# A minibinder for a GIY-YIG domain protein

Aromatic side chains on a protein surface pose a double problem for a binder. Their faces offer nonpolar packing, but covering them can also strip water from nearby polar groups, which then need new partners. This site, on a GIY-YIG domain-containing protein from the PVC group of bacteria, mixed aromatic rings with charged residues and accessible backbone. All structures and binding effects described here were computed, not measured.

Target sequence: MYFVYILYCPETGLSYVGHTSHLILRYYEHRDGMSRWTRRMRSPFLVYWEHFESRSEAMRREKYFKHGCGFRVRGEIIQRFTVEWM

Starting binder, 93 residues: MTKEEREDLEFFKEFLKLISDFLKEYERASPESSESNAKHVYNLIRNEEEFVENNFEDVDPDSEYGKEVKFLEKKLEKLKDKFEEVAERHESQ

Backbone model:
């Protein structure tokens, strides 16, 4: 099982997209500050994830969220998290 | 059980632990951070419910796999109940 995930920190407004085969372990690594890219996200929340059968599918989806129309979709996902919580 | 079924169950278990850990953070959250923590736990629970609905809908409840799924679903329901208790506690403060 492979995953694409989105982290968001409400305090900083920063977000991050990654892929992994071990979603929960990877998320705790981010929380512990073991990734230089997310260390500035002092309290990153896991706001979205998708799972895939193949790593290549997850990598393509990650790339999608980083650019163009996918970057806009990422913003919409984060907005949904902030307003759709009850 | 198949390899895929075991992987699905292991993920379910790990995600429940994630929810439990953040529920503890929410329970001890200050008034200033409690809303953000509540949103996070609520979203984690919702995401897990969607995963369960999408991946375990047609499971035979009398199978070895189905019994494990049912056990984990009960754990999720207990976490939801605890979330509601913690949310009520924060509202009364």
């Amino acid at each position: 099982m492979y995953f694409v995930y989105i982290l968001y920190c409400p305090e900083t407004g920063l977000s991050y997209v990654g892929h992994t085969s071990h979603l929960i372990l990877r998320y705790y690594e981010h929380r512990d500050g073991m990734s230089r890219w997310t260390r500035r996200m002092r309290s990153p929340f896991l706001v979205y994830w998708e799972h895939f059968e193949s790593r290549s599918e997850a990598m393509r989806r990650e790339k999608y969220f980083k650019h163009g129309c996918g970057f806009r979709v990422r913003g919409e996902i984060i907005q949904r998290f902030t307003v759709e919580w009850m | 059980m198949t390899k895929e079924e075991r992987e699905d169950l292991e993920f379910f278990k790990e995600f429940l632990k994630l929810i439990s850990d953040f529920l503890k953070e929410y329970e001890r959250a200050s008034p200033e951070s409690s809303e953000s923590n509540a949103k996070h736990v609520y979203n984690l629970i919702r995401n897990e419910e969607e995963f369960v609905e999408n991946n375990f809908e047609d499971v035979d409840p009398d199978s070895e796999y189905g019994k494990e799924v049912k056990f984990l679903e009960k754990k999720l329901e207990k976490l939801k109940d605890k979330f509601e208790e913690v949310a009520e506690r924060h509202e009364s403060q």

In the starting model, the binder's first helix lay against the target helix bearing Ile24, Tyr27 and Tyr28. Its second helix ran along the target strand from Phe45 to His51 and reached the C-terminal region around Phe81 and Trp85. Each trial mutated the incumbent, the best binder so far, and was judged against it.

## Trial 1: Glu25→Arg and Tyr42→Phe

These mutations were predicted to impair binding severely, and no reliable pose emerged. In the first helix, Glu25 had formed a salt bridge with target Arg31; in the second, Tyr42 had rested on target Trp85. Phenylalanine retained the ring, so setting one arginine against another was the likelier cause.

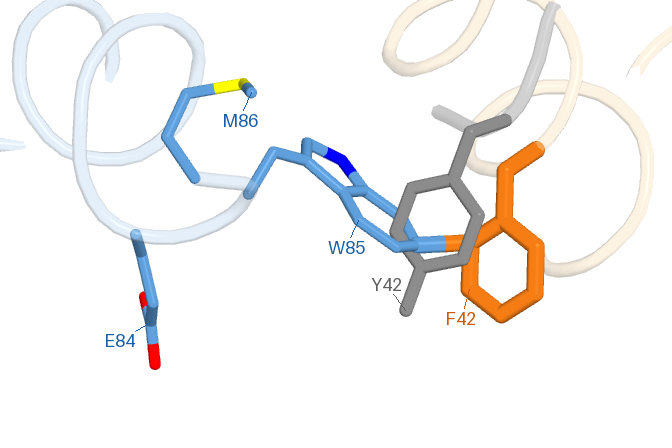
Tyr42→Phe near target Glu84, Trp85 and Met86, with the old side chain gray, the new one orange and target residues blue. Dashes in these pictures mark polar contacts in a single prediction; the discussion ignores those that don't recur across predictions.

## Trial 2: Asn43→Phe and Arg46→Val

This second-helix pair was inferior by the score, with an uncertain pose. Asn43 had hydrogen-bonded to the backbone of target Val47 and touched Phe81. Binder Arg46 had paired with target Glu84, though close to the like-charged Arg80. Neither replacement could continue those polar interactions, but their separate effects were unknown.

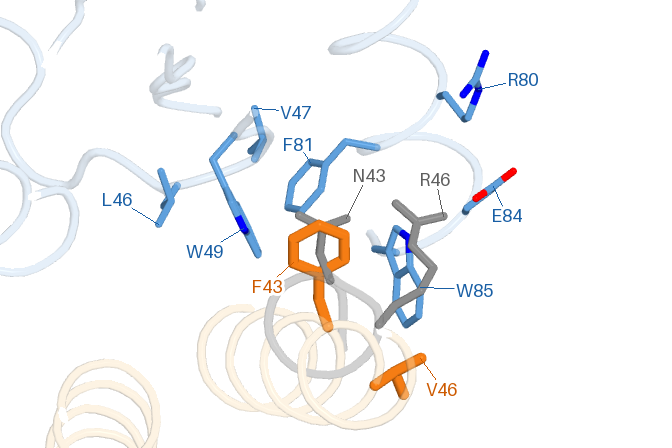
Asn43→Phe and Arg46→Val near target Val47, Arg80, Phe81 and Glu84.

## Trial 3: Asp21→Leu and Ala38→Glu

The modelled interaction became much weaker, and the binder could not be placed dependably. Leucine could not reproduce the hydrogen bond from first-helix Asp21 to target Tyr28. In the second helix, glutamate put a charge where Ala38 had nestled against target Trp85. Either could have been costly.

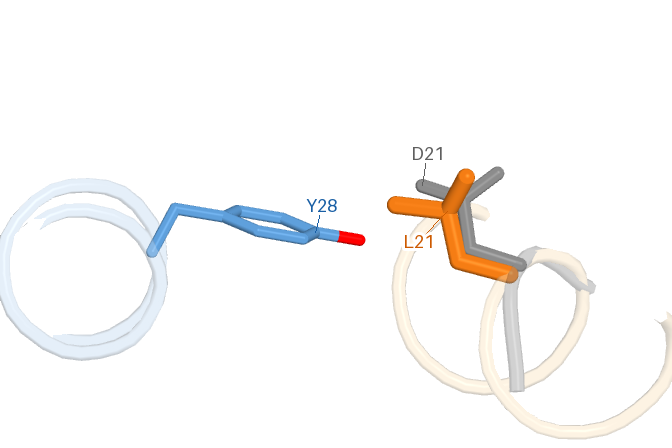
Asp21→Leu beside target Tyr28, with the variant overlaid on the earlier pose.

## Trial 4: Lys39→Arg and Asn43→Leu

The combination was predicted to be harmful and left the pose in doubt. Second-helix Lys39 had lain against target Trp85 and hydrogen-bonded to the Thr82 backbone. Arginine kept the charge but changed its geometry, while leucine gave up the backbone hydrogen bond of Asn43, perhaps without compensating packing.

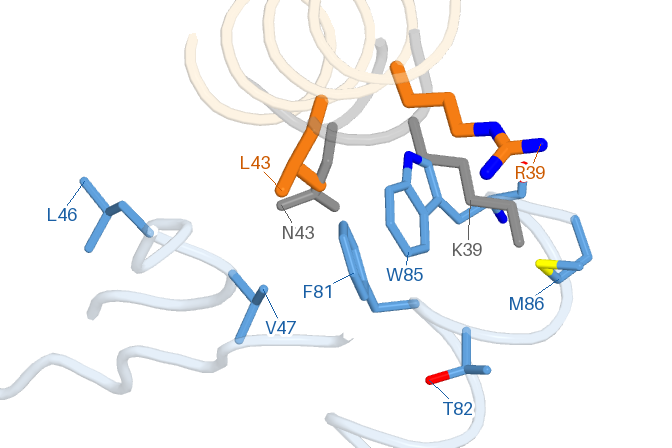
Lys39→Arg and Asn43→Leu near target Val47, Phe81, Thr82 and Trp85.

## Trial 5: Leu18→Glu and Phe51→Leu

This variant was far inferior by the score and lacked a credible pose. First-helix Leu18 had packed against target Tyr27 and Tyr28, and second-helix Phe51 against target Trp49 and His51. Burying a carboxylate at one patch while shrinking the side chain at the other plausibly loosened both helices.

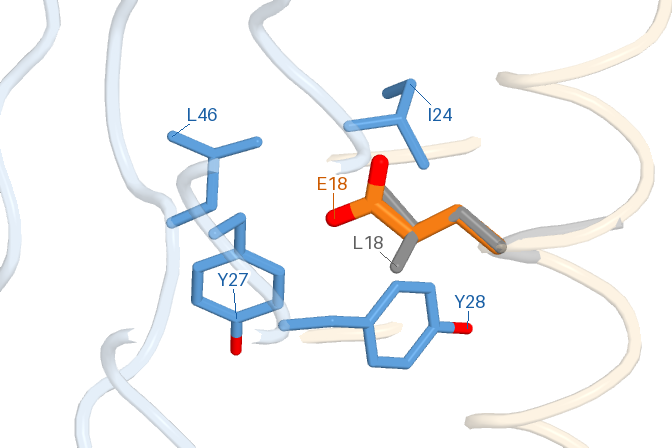
Leu18→Glu near target Ile24, Tyr27 and Tyr28, with the variant overlaid on the earlier pose.

## Trial 6: Phe15→Asp and Arg46→Tyr

Predicted binding weakened, again without a settled pose. First-helix Phe15 had covered target Ile24 and Trp49, a nonpolar surface ill suited to a small, strongly hydrated aspartate. Tyrosine at binder position 46 removed both the attraction to target Glu84 and the repulsion from Arg80, with unclear net effect.

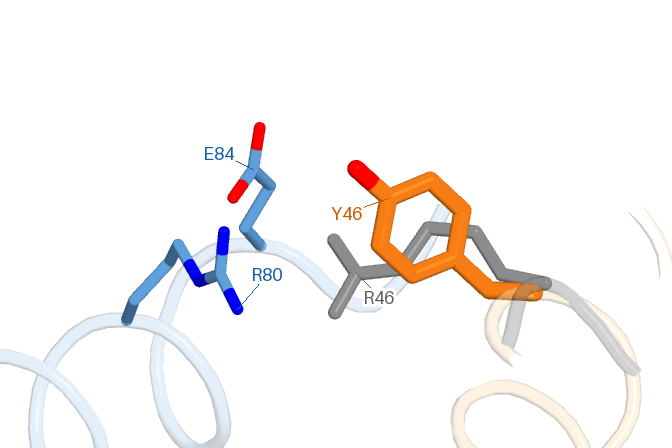
Arg46→Tyr near target Arg80 and Glu84, with the variant overlaid on the earlier pose.

## Trial 7: Lys39→Pro and Tyr42→Val

These mutations were predicted to be harmless but no help, so the starting design remained the incumbent. Both new side chains touched target Trp85, and Pro39 also reached Phe45, though the hydrogen bond to Thr82 disappeared. Elsewhere, binder Asn43 replaced His40 as a partner for the target Leu46 backbone. This end of the interface appeared able to rearrange, needing neither the lysine nor the tyrosine specifically.

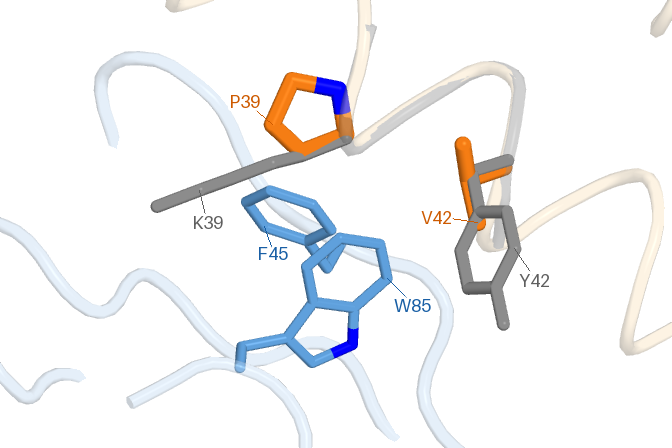
Lys39→Pro and Tyr42→Val near target Phe45 and Trp85, with the old binder overlaid on the new pose.

## Trial 8: Asn43→Val and Leu44→Arg

Together these were predicted to be very harmful, and no trustworthy pose was found. Valine could not make the hydrogen bond of Asn43, and its branching suits helices poorly. Arginine brought a charge to the spot where binder Leu44 had met target Leu46, probably spoiling a nonpolar contact.

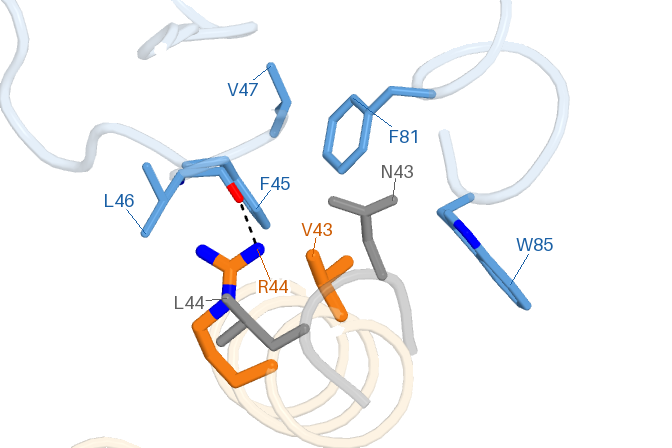
Asn43→Val and Leu44→Arg near target Phe45, Leu46, Val47 and Phe81.

## Trial 9: Asn43→Phe and Asn47→Ser

This pair was predicted to improve binding and became the incumbent. Phe43 exchanged the backbone hydrogen bond for broad packing against target Leu46, Val47, Tyr48, Trp49 and Phe81. One turn along the helix, Asn47 had only grazed the target, whereas Ser47 touched Trp49 and hydrogen-bonded to it. The salt bridge from binder Arg46 to target Glu84 was lost.

Phe43 had also appeared in the inferior variant of trial 2, so its value apparently depended on context. The smaller serine may have made room for the ring, or Val46 may have caused the earlier setback.

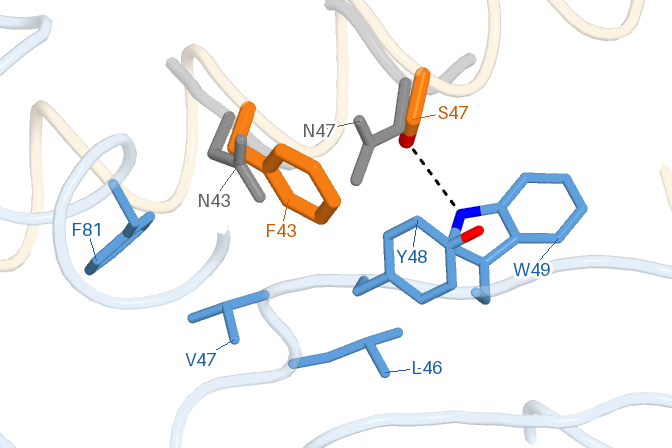
Asn43→Phe and Asn47→Ser near target Leu46, Val47, Tyr48, Trp49 and Phe81.

## Trial 10: Lys17→Ser and Phe71→Lys

The modelled interaction was essentially unchanged, and neither mutation was kept. First-helix position 17 only brushed target Tyr28 with either side chain, and position 71, in the third helix, made no lasting target contact. That detachment probably explained the indifference.

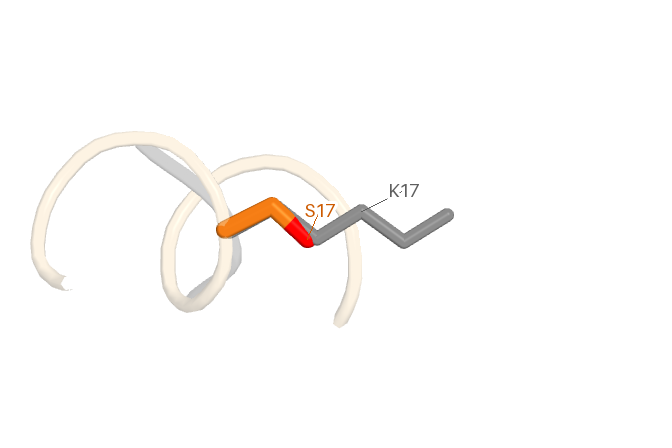
Lys17→Ser, with no target residue close enough to be drawn.

## Trial 11: Glu35→Pro and Glu48→Phe

The modelled interaction became much stronger, and both mutations were carried forward. Binder Glu48 had made no stable target contact, but Phe48 settled against target Trp49, and binder Leu44 regained its packing on target Leu46. Glu35 had skimmed target Trp85, while Pro35 stayed clear. The added ring offered the more direct explanation, although proline may have steadied the start of the second helix; the two were never separated.

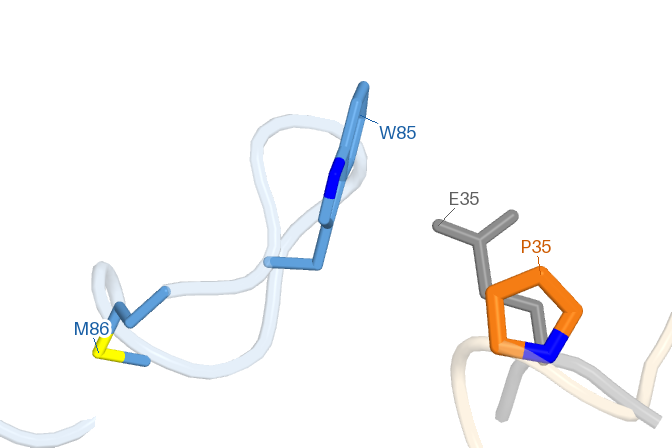
Glu35→Pro near target Trp85 and Met86.

## Trial 12: Phe22→Lys and Phe43→Asn

The variant was inferior by the score. First-helix Phe22 had packed against target Tyr27, Arg31 and Phe45. Lysine kept contact with Tyr27 and hydrogen-bonded to it, but lost Phe45 and brought positive charge near Arg31. Asn43 bonded to the target Leu46 backbone and still touched Phe81, yet gave up packing along the strand. New hydrogen bonds apparently could not repay the loss of the rings.

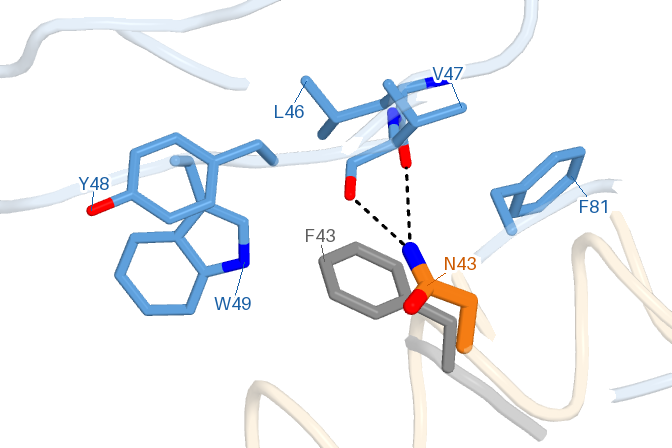
Phe43→Asn near target Leu46, Val47, Tyr48, Trp49 and Phe81.

## Trial 13: Glu14→Ala and Ser47→Ile

These mutations were predicted to impair binding greatly. First-helix Ala14 still touched target Ile24, as glutamate had. Ile47 touched target Trp49 but could not hydrogen-bond to it. Farther off, binder Phe22 and Ser36 left target Phe45, and binder His40 lost its bond to the Leu46 backbone, suggesting that the bulkier isoleucine had displaced the helix.

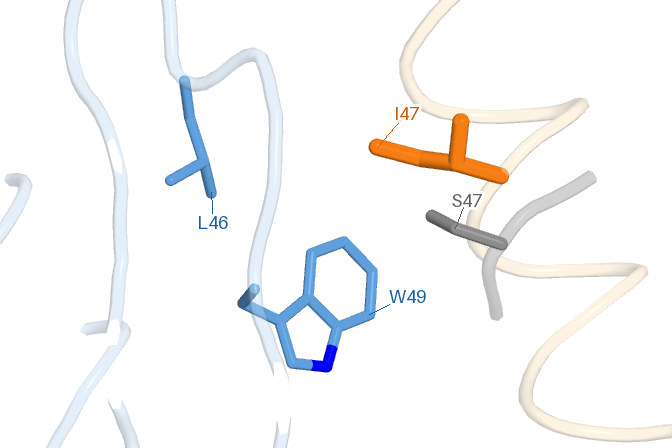
Ser47→Ile beside target Leu46 and Trp49.

## Trial 14: Lys39→Arg and Leu44→Ala

Predicted binding became far weaker. Arg39 extended the lysine's contact with target Trp85 to Phe45 and Phe81, and binder Arg46 recovered its salt bridge. Ala44, however, no longer reached target Leu46, and the same Phe22, Ser36 and His40 contacts vanished as in the previous trial. Peripheral gains seemed not to offset a central gap, although Arg39, also present in trial 4, may have shared the blame.

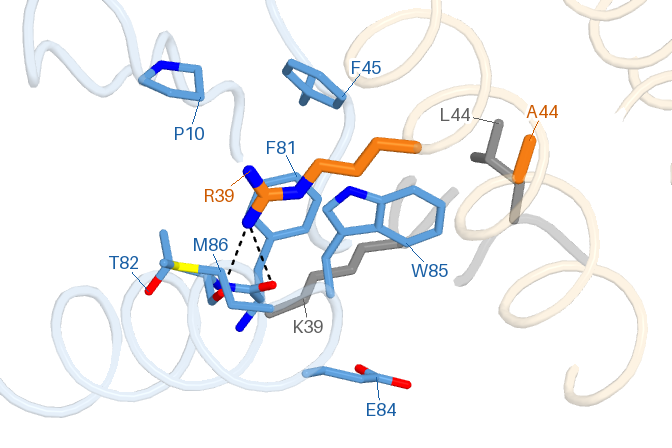
Lys39→Arg and Leu44→Ala near target Phe45, Phe81 and Trp85.

## Trial 15: Ser36→Ala and Asn37→His

This pair was predicted to be helpful and became the incumbent. Near the start of the second helix, Ala36 preserved the serine's contact with target Phe45, and His37 packed against that ring where asparagine had scarcely reached it. Binder Phe43 lost contact with target Leu46. Fuller coverage of Phe45 and alanine's preference for helices could both have contributed.

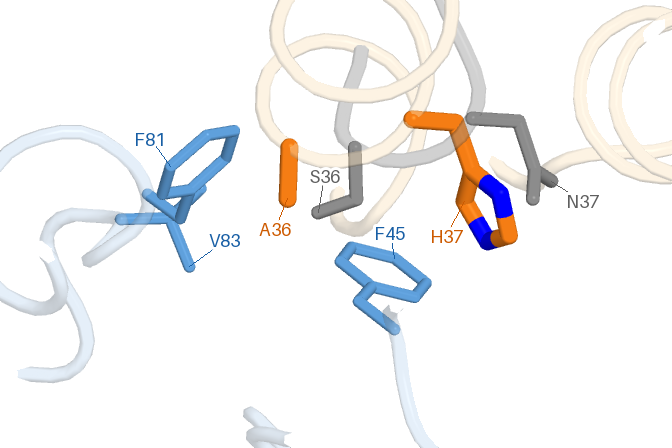
Ser36→Ala and Asn37→His near target Phe45, Phe81 and Val83.

## Trial 16: Glu57→Ser and Asp62→Glu

These mutations were predicted to be neutral and were not retained. Both lay in a binder loop that had no persistent target contact before or after. Binder Phe11 picked up a contact with target Met1, without evident benefit.

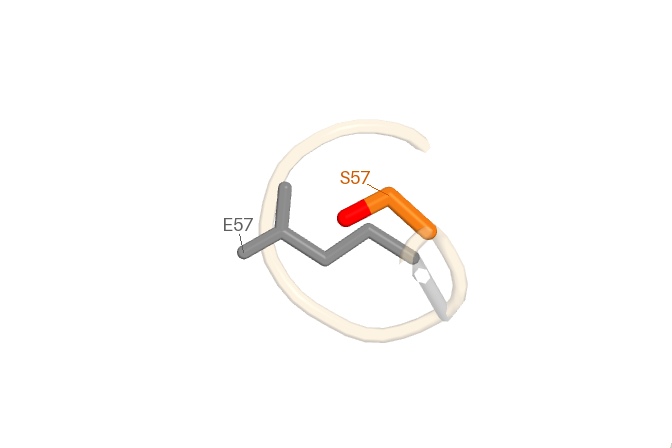
Glu57→Ser, with no target residue near enough to be shown.

## Trial 17: Lys39→Ala and Tyr42→Gly

The modelled interaction weakened, so the incumbent stood. By now Lys39 only grazed target Arg80 and Phe81, and Tyr42 had no stable contact. Ala39 packed against target Trp85 and Met86, and Gly42 brushed Trp85, but binder Phe22 and His37 lost target Phe45, and His40 lost Phe81. Since proline and valine had been tolerated here in the starting design, a helix loosened by glycine was one plausible cause.

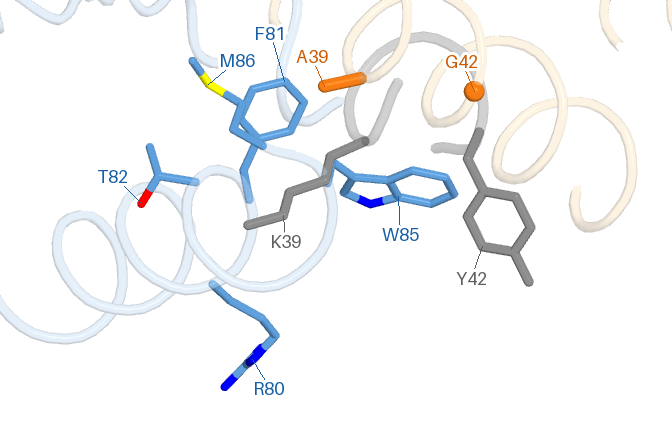
Lys39→Ala and Tyr42→Gly near target Arg80, Phe81, Trp85 and Met86.

## The resulting design

The best design came from trial 15. It carried Glu35→Pro, Ser36→Ala, Asn37→His, Asn43→Phe, Asn47→Ser and Glu48→Phe, all in the second helix. It was far superior to the start by the score, and its interface was predicted with confidence.

Final binder: MTKEEREDLEFFKEFLKLISDFLKEYERASPESSPAHAKHVYFLIRSFEEFVENNFEDVDPDSEYGKEVKFLEKKLEKLKDKFEEVAERHESQ

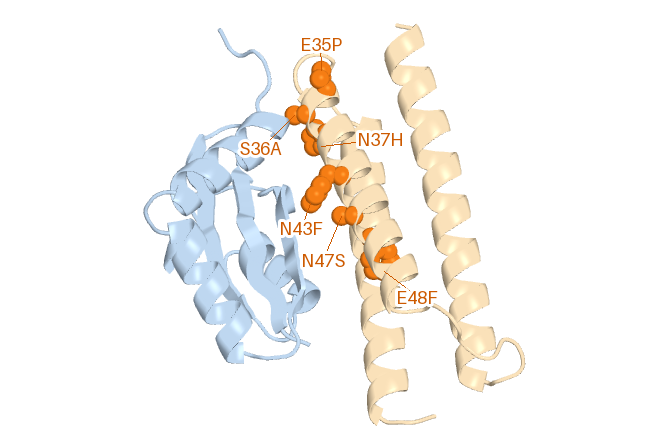
The whole final complex, with the target pale blue, the binder pale orange and side chains that differ from the start as orange spheres.

## What this target wants from a binder

The predictions favored close coverage of the target's aromatic residues, above all Trp49. Binder phenylalanines 11, 15, 43, 48 and 51 surrounded it, with a small hydrogen-bonding serine at 47. Phe43 also bridged to target Phe81, and a full-sized leucine at binder position 44 met target Leu46. Target Phe45 was covered by binder Phe22, Ala36, His37 and His40, the last also bonding to the target backbone. Along the target helix, the favored arrangement kept binder Phe11 and Phe15 on Ile24, Leu18 against the tyrosines and Asp21 as a polar partner for Tyr28.

Because mutations came in pairs, these individual preferences remained inferences. Binder positions 17, 57, 62 and 71 appeared tolerant, and the best model needed neither the original salt bridges nor packing on target Trp85. The predictions argued against charges at binder positions 15, 18 and 44, positive residues facing target Arg31, extra bulk at binder position 47, a short side chain at 44 and glycine within the second helix.